User: The target is an HTH luxR-type domain-containing protein from Citrobacter, and the binder is a 94-residue minibinder.

Target sequence: MKILIQDPYEFYHDGLKHFFMEIFFGRIAKKISFLTPHSQQNFDKADIAVISLAPGEHLMCFPELQNRKTGIIIGLIDEVIDSPSDLPFCIARIIFIHRQDSLSTIKEKVLTAWRESRKQKIQYGKALCFHCPQKVLTRQQRRIMSFICQGITTSEIAHNMSISEKTLYVHKCIIRKKFNLRTNHALFCFLQKLAGKNSQQIYLRPVPLNT

Starting design: GSLREFLLKIIEKAIRGRRVRRRRPSREERRVERLARRLRGEPITREDERTLRRLARNFGRFYRSFSRDEIQGARFGLRIFLWLLRSRRRRRRR

This is the structural model for those sequences.
């Protein structure tokens, strides 16, 4: 059994290693191995992949998941999922675990998901992504967010785009609501992760400081 | 590194932060210091488990030695260790 843990904090990473070794003890015939480095190739190979989800990431499309053939994905999340039907199709199949969940609850979630994955392979096809209810940014919104990431002021962005500051504020509010982002700090962290999404940086991203 | 070594690193960092301030340790801090010595290889007693549970609930009291993310990770590690101890005791009873 191959396990990939994407957690930049050594405390979580080592804790999860011991947890997986304990819950699978005497339940599998094969050895457990932990994959390094954190890469798309190792993500695709892993029987169990653990990822930490920052605020809003559970509402993003994860195209990187489309190449997985077998196994389960565990998403460590702190946010409440209010409307599961709004999740992208690829995200809806992730096993969500809150860091405050009891260890017995986490164990049963993981073991149940593992047993089900051995009975039925979960595959993502491009057809699923075609009708996916994913939340996307418009071209204009992507330009606005790129300027914000560069540290350009609201007034300068509005000037460069030939729009009012009121219009710019409305776009920021739409983006924050679209991804359930409560603060400008969360918006900034979200934008940094969005910019890196197609570069496998999701395996190297740090845990958010205010989680 | 073992889970004991991991927890020892966390606890010793917290203890070292208190010593820099040169304050007399509380009763609970002395219990944590004894626990740190026992984590080096001695058997974990029921009193040590109670100390670990209190530490897990109150880890923020050592926050000057740890960032917010380190505190969350330390609490998770403490919960795993306590859970492993209980799991191994259930196996021995059978």
């Amino acid at each position: 059994m191959k396990i990939l843990i994407q957690d930049p904090y050594e405390f979580y990473h080592d804790g999860l290693k011991h947890f997986f070794m304990e819950i699978f003890f005497g339940r599998i015939a094969k050895k457990i191995s932990f994959l390094t480095p954190h890469s798309q190739q190792n993500f695709d190979k892993a029987d169990i992949a653990v990822i930490s989800l920052a605020p809003g990431e559970h509402l993003m499309c994860f195209p990187e998941l489309q190449n997985r053939k077998t196994g389960i994905i565990i998403g460590l999340i702190d946010e409440v999922i209010d409307s599961p039907s709004d999740l992208p199709f690829c995200i809806a199949r992730i096993i969500f675990i809150h860091r405050q969940d009891s260890l017995s609850t986490i164990k049963e979630k993981v073991l149940t998901a593992w047993r089900e994955s051995r009975k039925q392979k979960i595959q993502y096809g491009k057809a699923l992504c075609f009708h996916c209810p994913q939340k996307v940014l418009t071209r204009q919104q992507r330009r606005i967010m790129s300027f914000i990431c560069q540290g350009i002021t609201t007034s300068e962005i509005a000037h460069n785009m030939s729009i009012s500051e009121k219009t710019l504020y409305v776009h920021k509010c739409i983006i924050r609501k679209k991804f359930n982002l409560r603060t400008n700090h969360a918006l900034f962290c979200f934008l940094q992760k969005l910019a890196g999404k197609n570069s496998q940086q999701i395996y190297l991203r740090p845990v958010p400081l205010n989680t | 590194g073992s889970l004991r070594e991991f927890l020892l690193k966390i606890i010793e960092k917290a203890i070292r932060g208190r010593r820099v301030r040169r304050r007399r340790p509380s009763r609970e801090e002395r219990r944590v210091e004894r626990l740190a010595r026992r984590l080096r290889g001695e058997p974990i007693t029921r009193e040590d488990e109670r100390t670990l549970r209190r530490l897990a609930r109150n880890f923020g009291r050592f926050y000057r030695s740890f960032s917010r993310d380190e505190i969350q990770g330390a609490r998770f590690g403490l919960r795993i260790f306590l859970w492993l101890l209980r799991s191994r005791r259930r196996r021995r009873r059978r």

How does this design sit on the target?

Advisor: Every effect here rests on a computer's assessment of a modelled interface, so neither structures nor outcomes are measured. Binder helix 4 lays F76, I80, W83 and L84 across a largely hydrophobic target surface that includes Y12, G15, L16, F19, I23 and L103. Along its edges, binder D69 hydrogen-bonds to target Y9, R79 to the backbone of the target's R99–D101 loop, and R91 forms a salt bridge with target E22. From helix 1, F6 and I10 rest against target F11, while K9 pairs with target E10.

User: Taking that as the reference, what does S2T/F6W/R91K do?

Advisor: This variant is expected to hurt. Binder position 2 only grazes target H18 either way. In helix 1, W6 keeps the phenylalanine's contacts with target F11 and D14 and adds G15. In helix 4, K91 retains the salt bridge to target E22 but loses arginine's packing against F25. That loss or the bulkier ring could be responsible.

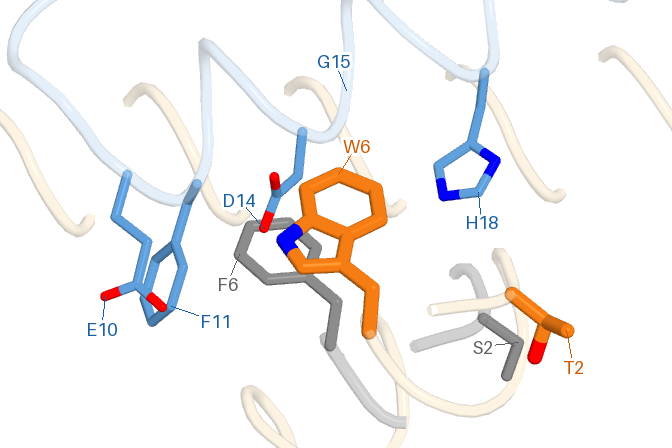
Binder changes F6W and S2T near target F11, D14 and H18, with old side chains gray, new ones orange and target residues blue. Each close-up shows one of several predicted models, with close polar atoms joined by dashes; the text follows the consensus of the predictions, so the two can differ.

User: What about K9F?

Advisor: It is predicted to impair binding. This helix 1 position trades its salt bridge with target E10 for packing against F11. In this design, the ring apparently fails to repay the lost charge pair.

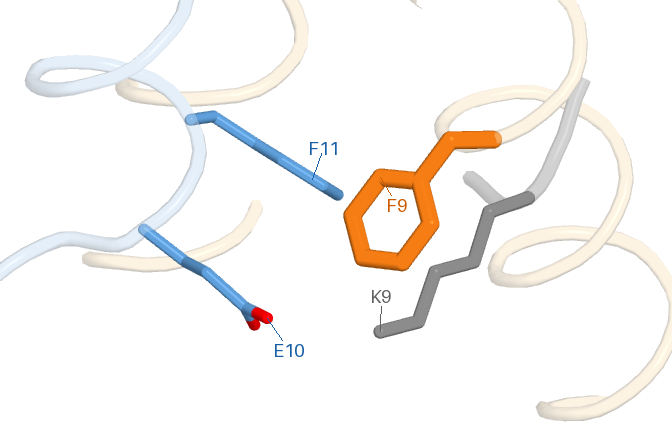
Binder change K9F beside target E10 and F11.

User: And F59A/G73A/R92A?

Advisor: These changes are expected to help, and the variant becomes the reference. Binder positions 59 and 92 have no lasting target contact before or after. In helix 4, G73 only brushes target F11 and Y12, whereas A73 packs against Y9 and Y12. Binder E70 also reaches target Y9, and Q72 hydrogen-bonds to Q100. Alanine can fill a small gap and favors a helix more than glycine does, a plausible explanation, although the three changes are not separated.

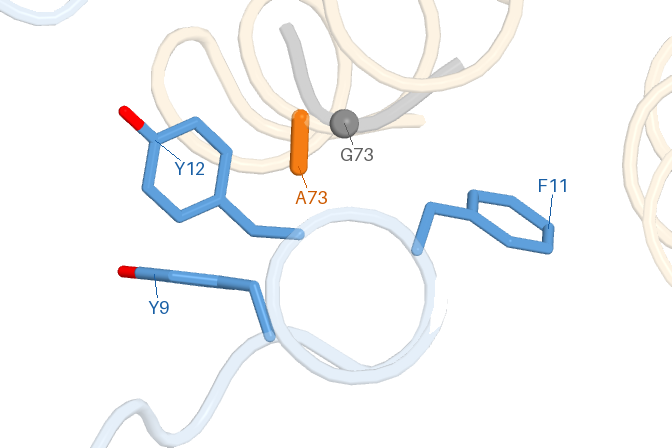
Binder change G73A among target Y9, F11 and Y12.

User: How does R79A compare with the new reference?

Advisor: Predicted binding is essentially unchanged, and the reference stays. Binder R79, in helix 4, hydrogen-bonds to the backbone of target R99 and D101, while alanine merely skims L103. Those bonds seem to add little here, perhaps because water can satisfy the same groups.

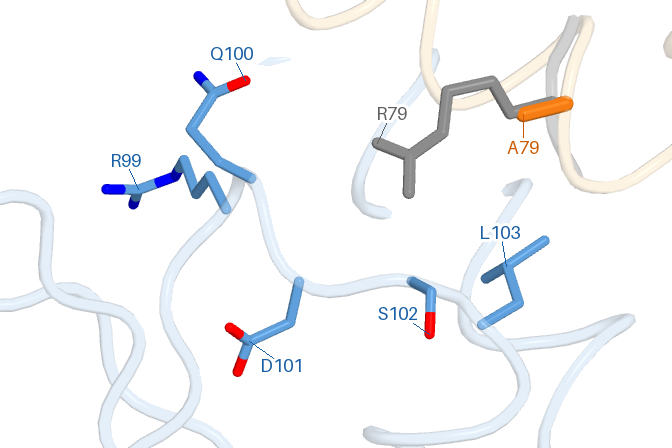
Binder change R79A beside the target's R99–L103 stretch.

User: What happens with F66R/D69S/I80F?

Advisor: The model predicts that it greatly impairs binding. Binder loop residue F66 packs on target F11, a contact arginine gives up. S69 keeps the hydrogen bond and packing with target Y9. In helix 4, F80 still touches target F19 and L103 but exchanges G15 for H18, and binder Q72 loses its bond to Q100. The ring may be too large for the space over G15, though the loss at F11 could matter as much.

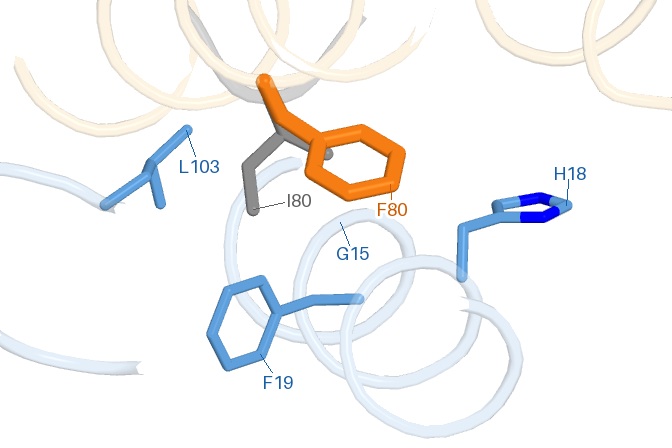
Binder change I80F with target G15, H18, F19 and L103.

User: What is the effect of F6Q/I10L/S87D?

Advisor: Together they are expected to hurt. Binder F6 spans target F11, D14, G15 and H18, but polar glutamine retains only D14. L10 packs on target F11 as isoleucine does. In helix 4, D87 replaces serine's hydrogen bond to target E22 with a nearby like charge. Binder K9 also loses its salt bridges. Reduced packing and repulsion are both reasonable suspects.

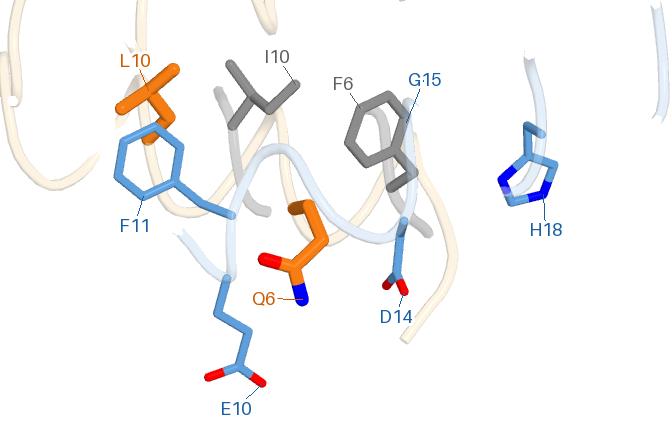
Binder changes F6Q and I10L near target F11, D14, G15 and H18.

User: How does K13W/F66I/F76V fare?

Advisor: It is expected to hurt badly. In binder helix 1, W13 touches target F11 just as lysine does, while I66 drops the loop's contact with that residue. In helix 4, F76 reaches target Y12, L16 and L103, but the shorter valine reaches only Y12. Binder I80 also loses target F19. An underfilled hydrophobic patch may explain part of the decline.

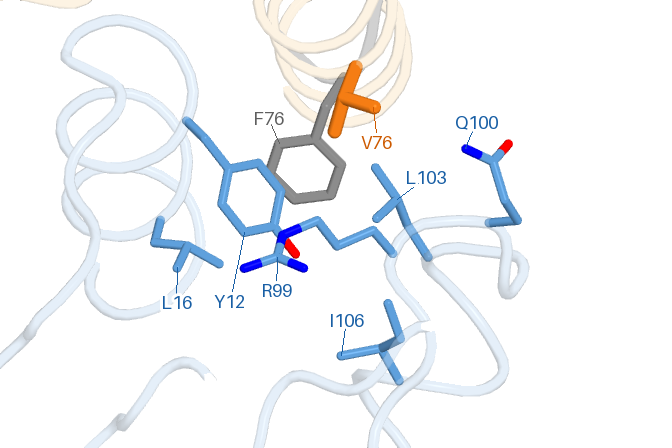
Binder change F76V with target Y12, L16 and L103.

User: What does K9F do on the current reference?

Advisor: Here it is predicted to improve binding, and it is carried forward. Binder K9 gives up salt bridges to target E10 and D14, and F9 packs on E10 and F11. Binder Y63 also meets target F11, F6 reaches Y12, and the G1 backbone bonds to H18, although D69 and Q72 lose hydrogen bonds.

The same change is unfavorable in the starting design, so its value depends on F59A/G73A/R92A. Perhaps that background lets the ring join a better-fitting cluster around target F11.

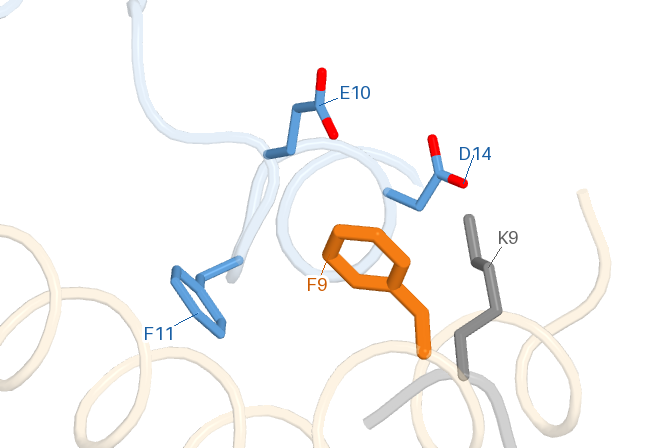
Binder change K9F with target E10, F11 and D14.

User: What about E42R/A56E/D69K?

Advisor: Binding is predicted to be severely impaired. Binder positions 42, in a loop, and 56, in helix 3, make no sustained target contact in either form. In helix 4, D69 packs on target Y9, whereas lysine only grazes Y9 and P55. The binder's Y63 contact with target F11 and S87 bond to E22 also disappear. Position 69 is the only change at the interface, but the others could affect the binder's fold.

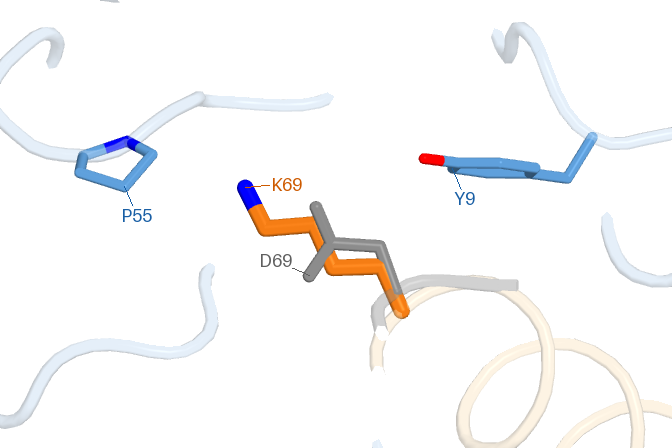
Binder change D69K near target Y9 and P55.

User: And I44V/E70D/L84V?

Advisor: This set is expected to hurt considerably. Binder loop position 44 stays clear of the target. In helix 4, shortening E70 to aspartate moves its contact from target Y9 to F11, and V84 keeps H18 but touches F19 in place of E22. Binder F76 also loses target L16. Both helix 4 replacements are shorter and less suited to a helix, which may disturb the fit.

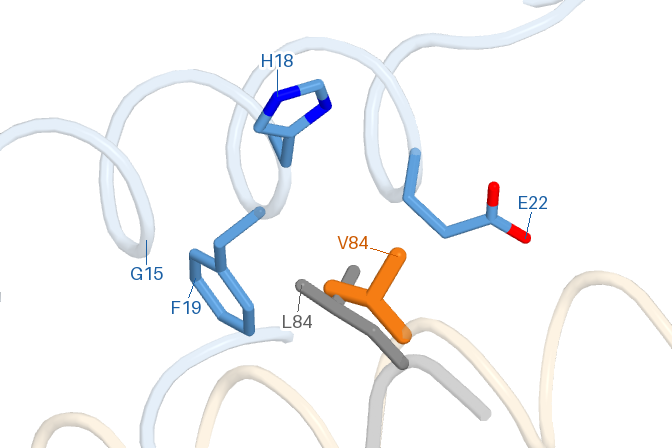
Binder change L84V with target H18, F19 and E22.

User: What does I80V do?

Advisor: The change is predicted to impair binding. Binder I80 packs on target G15, L16 and L103, while valine, one carbon smaller, misses L16. Contacts shift elsewhere too, with binder F6 leaving target Y12 and Y63 leaving F11. Isoleucine's extra reach probably helps fill this central hydrophobic site.

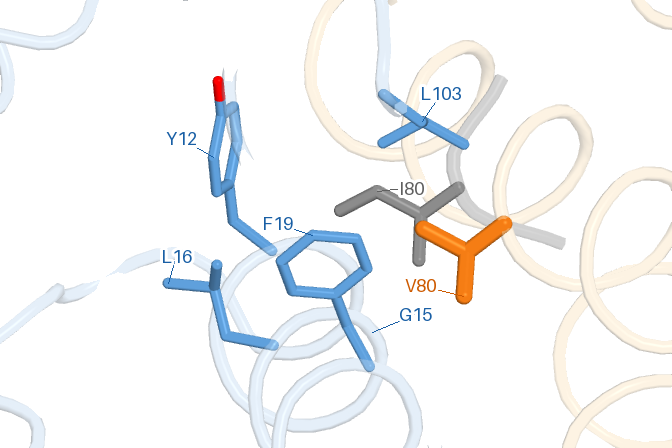
Binder change I80V among target G15, L16 and L103.

User: And combined, as R19K/E42R/I80V?

Advisor: The combination is also expected to hurt. Binder positions 19, in helix 1, and 42 have no persistent target contact before or after, and V80 again loses target L16. Since I80V is unfavorable alone, it could account for this result.

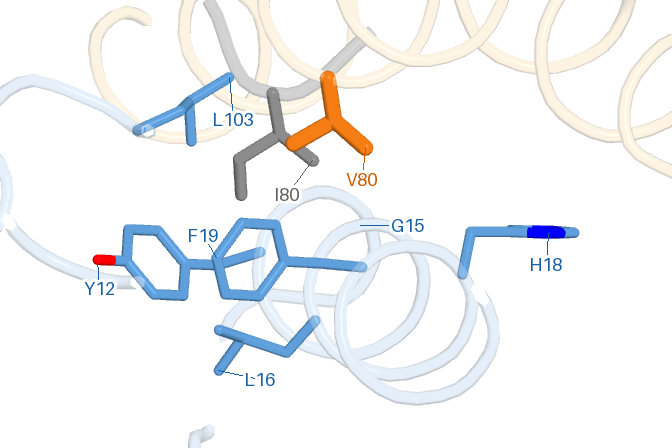
Binder change I80V with target Y12, G15, L16, F19 and L103.

User: What about D69K by itself?

Advisor: It is predicted to impair binding sharply. Binder K69 keeps the packing on target Y9 and even gains a salt bridge with target D78. Farther away, binder G1, F6 and Y63 lose contacts with target H18, Y12 and F11, respectively, but those also vanish with the milder I80V. The contacts don't explain the size of the drop. This change alone could, however, account for the result of E42R/A56E/D69K.

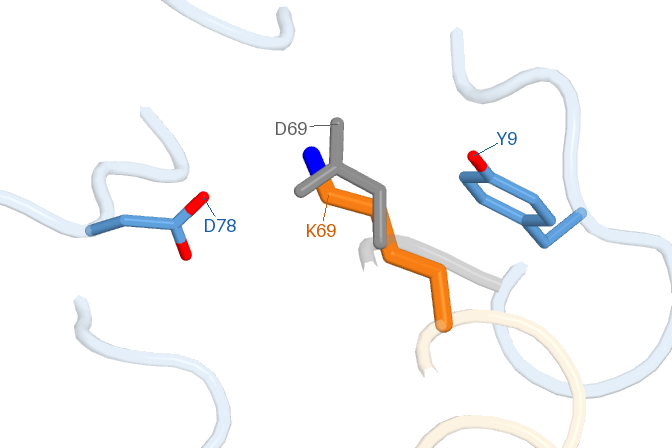
Binder change D69K with target Y9 and D78.

User: How about A73Y/G77F/W83Y?

Advisor: The expectation is that it hurts a great deal. All three lie in binder helix 4. Y73 gains hydrogen bonds to target D7, S52 and R99 but leaves F11, and F77 packs on Y12 and G15 where glycine makes only faint contact. Y83 keeps target F19 and L103 but loses tryptophan's contacts with E22, I23 and K107. Binder F6 loses target Y12 and G15. The added rings may crowd the interface while the smaller ring at 83 covers too little.

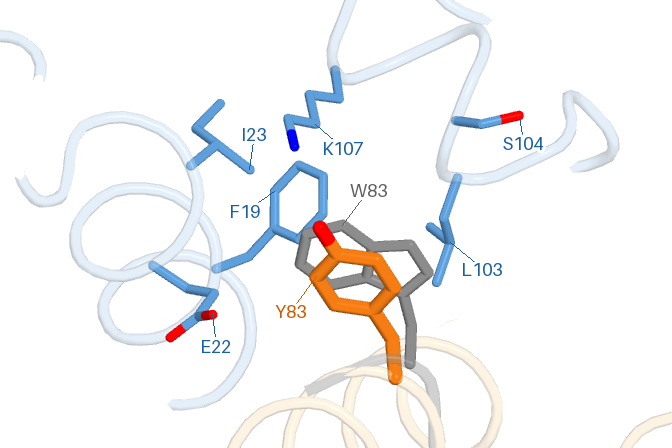
Binder change W83Y with target F19, E22, I23, L103 and K107.

User: What does R79E do?

Advisor: It is predicted to impair binding drastically. In the reference, binder R79 hydrogen-bonds to the backbone of target R99, Q100 and D101 and packs on Q100 and L103. With glutamate, the model cannot place the binder reliably, so its contacts are uncertain. Since alanine is tolerated in an earlier reference, repulsion from target D101 and nearby backbone oxygens seems a likelier cause than losing arginine.

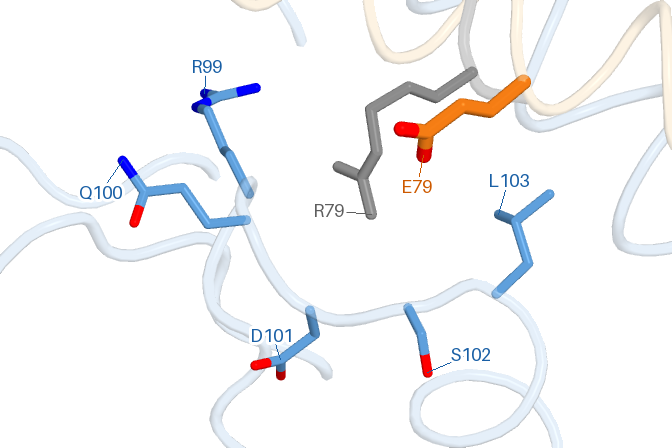
Binder change R79E beside target R99, Q100, D101, S102 and L103.

User: Which design is best overall, and what does this target want?

Advisor: The best carries K9F/F59A/G73A/R92A. It is predicted to bind far better than the start, with a confidently modelled interface.

Final design: GSLREFLLFIIEKAIRGRRVRRRRPSREERRVERLARRLRGEPITREDERTLRRLARNAGRFYRSFSRDEIQAARFGLRIFLWLLRSRRRRARR

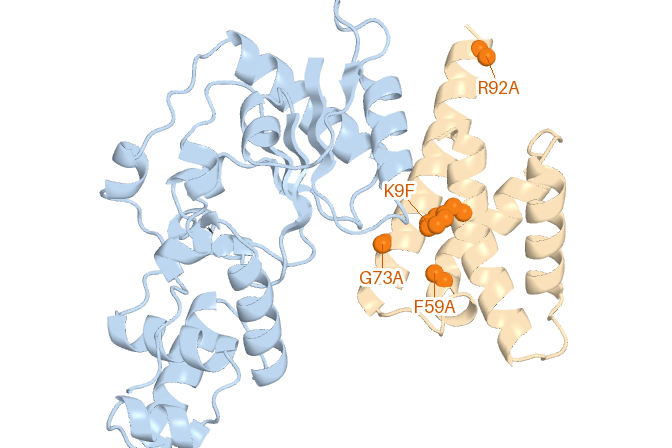
The whole final complex, with the target pale blue, the binder pale orange and side chains that differ from the start as orange spheres.

The predictions favor a closely fitted hydrophobic face on binder helix 4: F76 against target Y12 and L16, I80 over G15, L16 and L103, W83 across F19, I23 and L103, and L84 against H18. Only I80 is tested alone among these, and it is preferred to valine. The best design keeps small residues at binder positions 73 and 77, with alanine at 73.

Around target F11, the predictions favor a cluster including binder F9, I10, Y63 and F66, with F6 alongside, but F9 helps only once F59A/G73A/R92A is present. At the edges, the best design keeps binder D69 and E70 by target Y9, and S87, R88 and R91 by target E22. Binder position 79 accepts arginine or, where tested, alanine.

The clearest things to avoid are lysine at binder position 69 and glutamate at 79. Combined variants also argue, less directly, against shrinking the hydrophobic side chains, adding large rings at 73, 77 or 80, and placing an acid next to target E22. A new salt bridge or hydrogen bond does not by itself mean better predicted binding.